Mutating a minibinder against the P45 related protein from Listeria

The target is the P45 related protein from Listeria.

Target sequence: MNKLVSQSNAFLWRKNEMNPVLANILEARKETDLVQINQEDAMKLYEDSLVDSDLLYNDFVIVDEIEGDWAKVVVPSQQSFQDERGYPGWMLLSDLEDTDKTSDTGEKIAVVVPKAEITYENGETRTVSFGTLFTKIAETDDSYTIETPHGLATVLRTQVDLQHKQGDNIGITVVQMAMQFLDLPYVWAGISSAGFDCSGFAFTLYRTCGKYIGRDATEQSFRGEKIDYANAEPGDLLFFAYEEGKGEVHHVGVYIGNDEMIHSQTPGSKVILTKIAGSKYEPELCVTSRHR

Starting binder: SKDSDDDYLEELLEFLASEFPFSESQIKRIRKLIKLFAKVIDASDDPESKETSALRLARFLSRLAWNDDNGDDWFAADDE

A model of the two together, with the target as the first chain:
Amino acid sequence: MNKLVSQSNAFLWRKNEMNPVLANILEARKETDLVQINQEDAMKLYEDSLVDSDLLYNDFVIVDEIEGDWAKVVVPSQQSFQDERGYPGWMLLSDLEDTDKTSDTGEKIAVVVPKAEITYENGETRTVSFGTLFTKIAETDDSYTIETPHGLATVLRTQVDLQHKQGDNIGITVVQMAMQFLDLPYVWAGISSAGFDCSGFAFTLYRTCGKYIGRDATEQSFRGEKIDYANAEPGDLLFFAYEEGKGEVHHVGVYIGNDEMIHSQTPGSKVILTKIAGSKYEPELCVTSRHR
Amino acid sequence: SKDSDDDYLEELLEFLASEFPFSESQIKRIRKLIKLFAKVIDASDDPESKETSALRLARFLSRLAWNDDNGDDWFAADDE
């Protein structure tokens, strides 16, 4: 059984039970499509281990099990060591819409601005996140017609791009998109413009450019072409591990040139620039990788 | 050259200020982002990146202008 995410953003929960953060999200959805939780709730996600990942509007899921109001799902676009089919977790059934799709394939357009507005045929609107993907049906000079879980809609051409552009240096494009998020608060498990964790930031940046790098930092560290740091270029991913780089990978950032990275740092922090030399990250740098 | 790039930057900022109701702090942030992006382009060894830098900058700026309202809260954050 396959479904599409019908909320602008929705977490992938560890358990099929209500909690205070989810309750606040449901209340906030009465007033806003793309929910940006406050810092207290964002810290609870981390401290109470409530979530493992996040999903965007129109994301494809496979439903393995239904228990009351909850679906146990896997997310094929988020590759994980946990399940070969995709990242596993729990979602409310009310966050999902039925689909005839049998796979998560085909050419897409991606939202490349922090937030885009789509307009349904009845004139109602929805705000969707950076990195939201759509199948294009038609186009005009100014807009695209797209398929959504709620029917046909339109989006301005200036707010989207083809997911993969022939001939582009995607590294520079990744950095350009990343710079939009400077000072955005860190959200554990986040993959949306409502807040990212470190690997969620890298994941959404690269999927917007048609590259699927895995969801968690450790998985990401095994992918791509391995680069000596001395040859790093803007857009390359830098991975950091405990025990001066010999232990478990715990962090990822996007290299921007000049011995600097942009990254969603840690719970309680935000998207920042960090010079590698002299930082706590320098001795932990273990992998530099490139995706083309 | 740097002088030519600075001239284009000032013309672009004047255009953005004339077309959109940006505050002084927003213009200051936009200037920083444009300079950062130019530095990122210069750090690339890819000759194609340098040849397309003007187009990339134009795209970045057009998208930034379309999102001024959506990005105000965190875009204009003053906490460092």

Every structure and binding verdict here is a prediction from a modeled interface, not a measurement.

1. Predicted binding with R29K+D45L+R63Q worsens sharply. In the starting binder, R29 forms a salt bridge with target D183 and a hydrogen bond to the backbone of L182, while R63 lies against target V112 and V113 and pairs with D161. Binder D45 sits against target E233. Leucine would remove that like-charge pairing, but glutamine cannot form a salt bridge and lysine has less reach than arginine. The mutant cannot be placed reliably on the target, so the cause stays open.

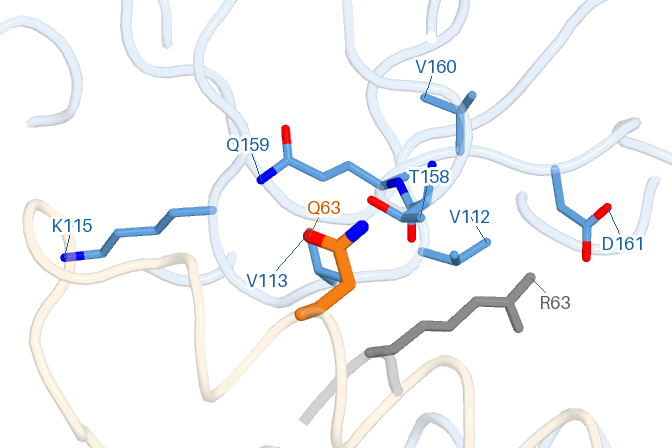
R63Q laid onto the earlier pose near target V112, V113 and D161, with the old side chain gray, the new one orange and target residues blue. Each close-up shows one of several predicted models, with close polar atoms joined by dashes; the text counts only contacts that most of the models share.

2. R59L: predicted binding improves over the starting design. Binder R59, in helix 3, sits close to the positive charge of target K165, whereas leucine makes no lasting contact. Nearby, binder R63 gains a hydrogen bond to the backbone of target T158. With R63 already paired to target D161, a second arginine here probably brings repulsion for little return. R59L is carried forward.

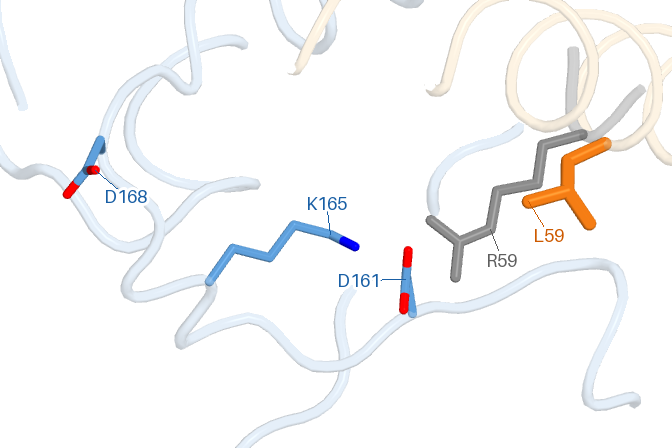
R59L with target D161, K165 and D168.

3. F37N+A43L+L59K is predicted to destabilize the complex severely. In helix 2, binder F37 had covered target I172, Q176 and M179, and the small A43 had rested on target G257. The mutations take away an aromatic ring, add bulk at a close contact and put a charge back at position 59. No dependable bound structure emerges, and no single mutation can be blamed.

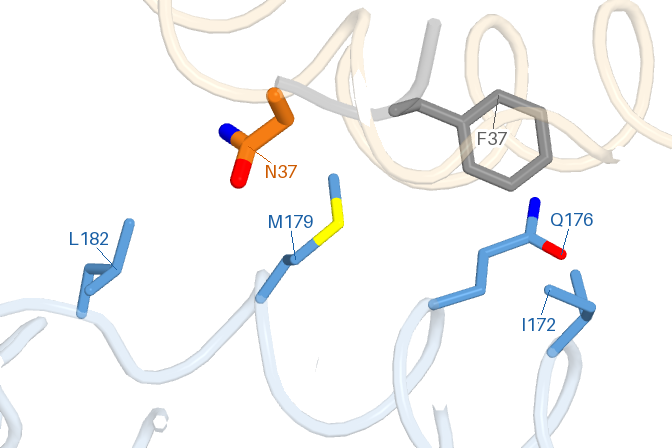
F37N laid onto the earlier pose beside target I172, Q176 and M179.

4. Due to A43F+D46Q+F60L+R63K, the modeled interaction is badly undermined. All four binder positions had touched the target: A43 at G257, D46 at N169, F60 at Q180, and R63 at D161 and the backbone of T158 and V160. Lysine keeps the charge of R63 but may not reproduce its spread of hydrogen bonds. That is only one candidate explanation, since the mutant has no trustworthy pose to inspect.

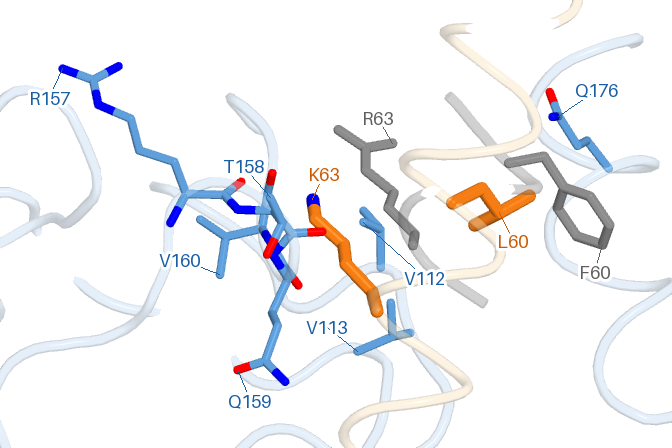
R63K and F60L laid onto the earlier pose near target V112, V113, T158, V160 and Q176.

5. Consider R56F+F60Q+R63F. Relative to the best design so far, predicted affinity is greatly lowered. Along helix 3, binder F56 gives up arginine's hydrogen bonds and lies against target T173, Q176 and M177. Binder Q60 hydrogen bonds to target Q180, and F63 meets target P114 and K115 in place of D161. The binder shifts, and its R29 loses the salt bridge to target D183. The new contacts apparently do not repay the lost polar ones.

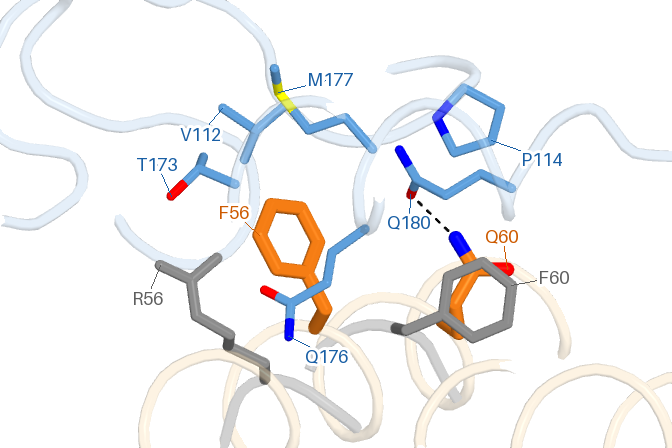
R56F and F60Q near target T173, Q176, M177 and Q180, with the old binder laid onto the new pose.

6. The R56F mutant is predicted to engage the target far less strongly than the best design so far. Binder R56 had leaned on target I172 and hydrogen bonded to T173, a bond that a phenyl ring cannot make. The model finds no convincing way to seat the mutant. This mutation alone is enough for a large loss, which suggests that R56 helps anchor this version of helix 3.

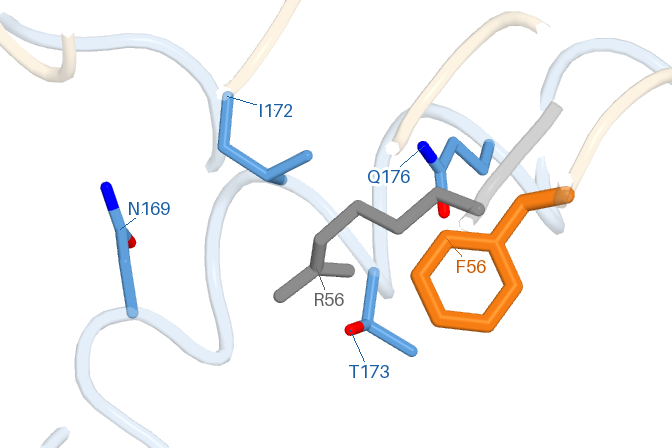
R56F with target N169, I172, T173 and Q176.

7. Predicted binding with R63F worsens. The ring finds target P114, but the salt bridge to D161 and the hydrogen bonds to the backbone of T158 and V160 disappear. Binder R56 also loses its bond to target T173. Aromatic rings often sit well on proline, so the likely cost is leaving the D161 site without its partner. The best design so far still carries only R59L.

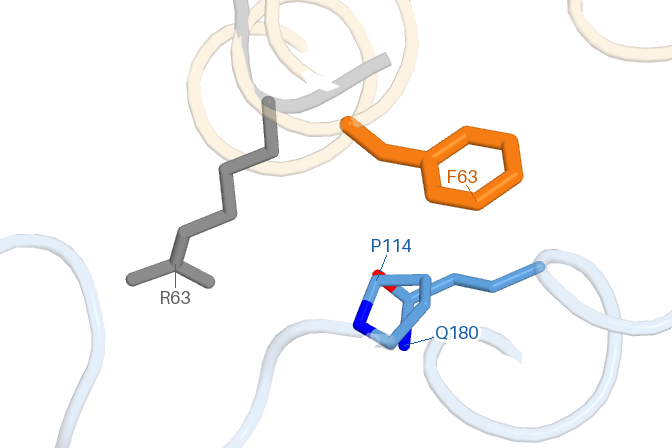
R63F near target P114 and Q180, with the old binder laid onto the new pose.

8. L59K+F60Q+R63F: predicted binding improves over the best design so far. Where leucine had been idle, binder K59 forms a salt bridge with target D161 and a hydrogen bond to the backbone of V160. Binder F63 spreads over target V113, P114 and K115, while Q60 stays against target Q180 and bonds to the backbone of Q176. Since R63F alone hurts, a reasonable reading is that K59 takes over the polar job of R63, letting the ring pay off. The share due to F60Q is not isolated. All three mutations are kept.

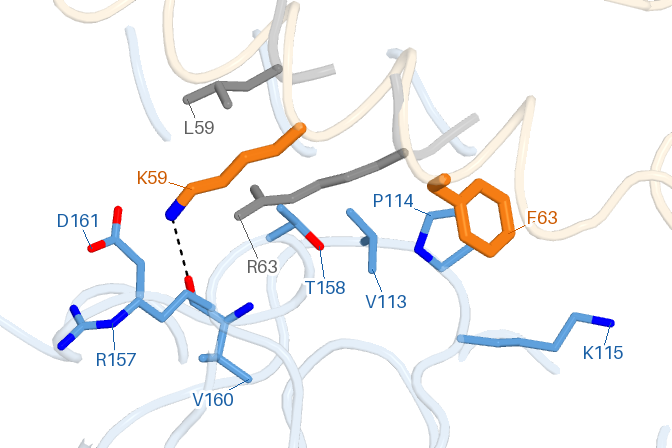
R63F and L59K near target V113, P114, K115, V160 and D161, with the old binder laid onto the new pose.

9. A43L destabilizes the modeled complex. Binder A43, at the end of helix 2, now touches target P234, and leucine reaches both P234 and G257. Far along the chain, binder W74 rearranges and leaves target F181. The local contacts do not explain the loss, though the helix may lie too close to the target here to carry a larger side chain comfortably. Alanine stays.

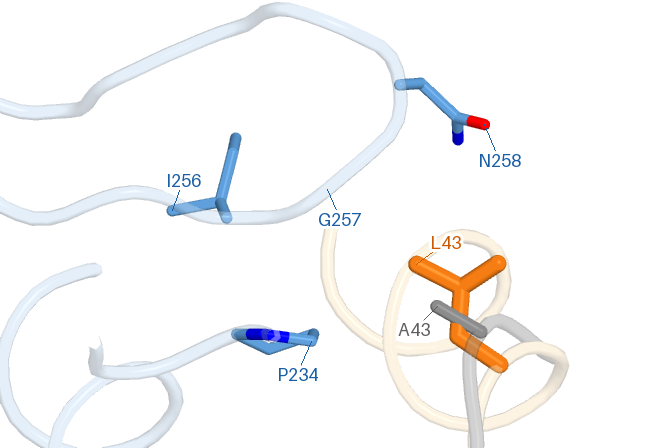
A43L with target P234, I256, G257 and N258.

10. Due to F37N+R56F+S62N+F75M, the predicted interaction is reinforced. Binder N37 hydrogen bonds to target Q176 while still touching M179, and F56 settles onto both of those residues. Binder N62 and M75 turn glancing contacts into firmer packing, on target T158 and P114 respectively. R56F is very damaging in mutant 6, so its surroundings matter. Perhaps removing the ring at 37 makes room for one at 56 over the same patch, although helix 3 has also changed since then. All four are carried forward, with no separate credit.

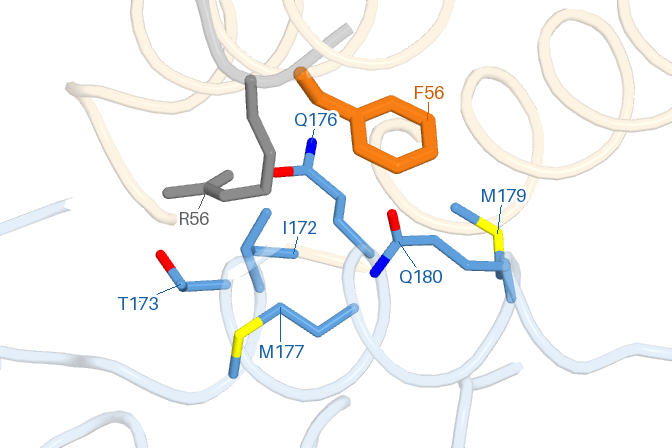
R56F with target T173, Q176, M179 and Q180.

11. Consider K32R+K59R+E80D. Against the best design so far, predicted affinity is raised. Binder R32, in helix 2, keeps the salt bridge to target D183 and adds packing on L182. Binder R59 trades a hydrogen bond to the backbone of target V160 for a salt bridge with D161, while D80 makes no stable contact. Arginine at 59 is again near target K165, but with R63 gone it has D161 to itself, which may offset the repulsion. The three are kept together.

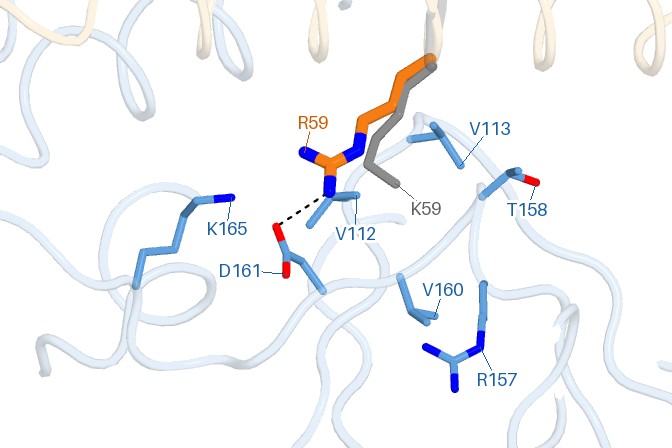
K59R with target V112, V160, D161 and K165.

12. The N67D mutant is expected to engage the target about as strongly as the best design so far. Binder N67, in the loop after helix 3, only grazes target K115, and aspartate makes a salt bridge with it. Surface ion pairs often gain little more than they cost in lost hydration, which may be the case here. The mutation is not kept.

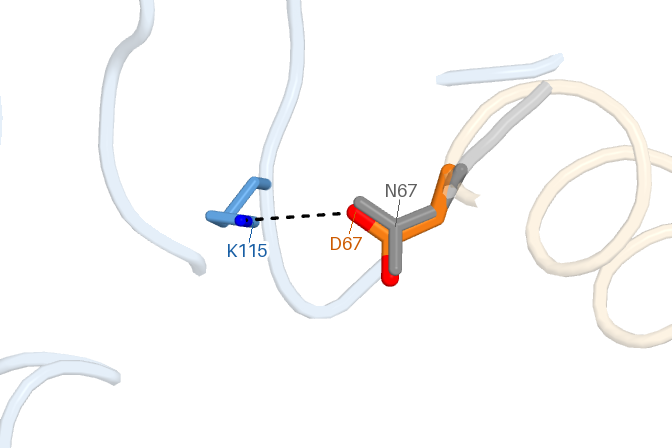
N67D with target K115.

13. Predicted binding with P47E+S53M+R59K worsens. Binder E47 stays out of the interface, and M53 adds packing on target I172 and Q176. Binder K59 bonds to the backbone of target R157 and V160 but lacks the D161 salt bridge. Meanwhile, binder N37, I41 and A43 lose their packing on target M179, I172 and G257 respectively. Either the missing ion pair or a loosened helix 2 could be responsible, and the set is dropped.

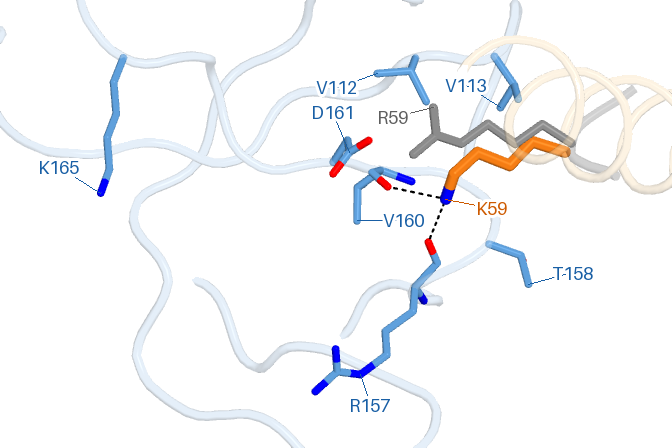
R59K with target V112, R157, V160 and D161.

14. F56L+R59K+W66K: predicted binding deteriorates greatly versus the best design so far. Binder W66 had lain across target K115, A116 and E117, whereas lysine only brushes L156 and T158. Binder L56 touches target V112 and Q176, and both it and N37 are off target M179. K59 does keep the salt bridge to target D161, so losing the two aromatic rings seems the likelier cause, though neither mutation is tested alone.

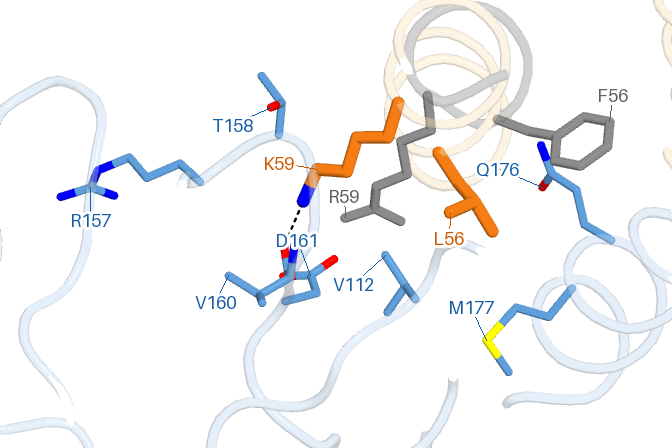
R59K and F56L with target V112, T158, V160, D161 and Q176.

The best design overall is mutant 11, which is predicted to bind far better than the start. It carries K32R+F37N+R56F+F60Q+S62N+R63F+F75M+E80D, with position 59 back at its original arginine.

Final binder: SKDSDDDYLEELLEFLASEFPFSESQIKRIRRLIKLNAKVIDASDDPESKETSALFLARQLNFLAWNDDNGDDWMAADDD

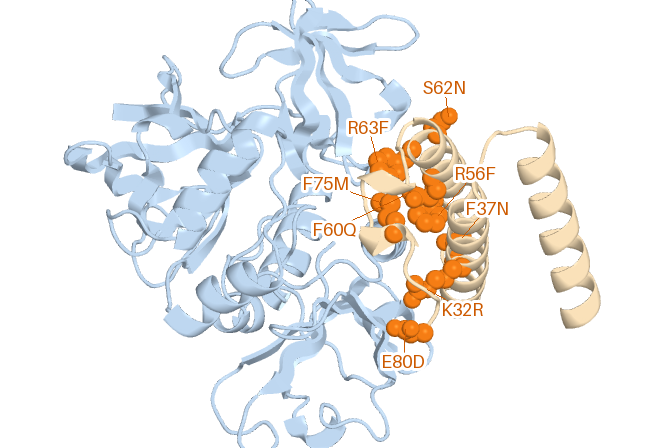
The whole final complex, with the target pale blue, the binder pale orange and side chains that differ from the start as orange spheres.

The predictions favor a binder with a nonpolar center and matched charges around it. On helix 2, binder L33, L36, V40 and I41 cover target M179, L273, V175, P234 and I172. Basic residues flank them: R29 bonds to the target backbone at Q180 and L182, R32 pairs with target D183, and K39 with target E260. Every improved design has one aromatic ring over target Q176 and M179, supplied either by F37 or by F56 with a polar N37 alongside.

On helix 3, the predictions favor one basic side chain paired with target D161. Supplying it from position 59 appears to free position 63 for a ring over target V113, P114 and K115. Binder Q60 offers a hydrogen bond to target Q180, W66 covers target K115 to E117, and W74 in the tail covers target F181 to P185.

The models argue against enlarging binder A43, removing R63 without another partner for target D161, introducing F56 while F37 remains, and stripping the rings from 56 and 66 together. An extra salt bridge from position 67 brings no predicted gain. Binder positions 37 and 56, like 59 and 63, are best treated as pairs, because each pair shares one patch of the target.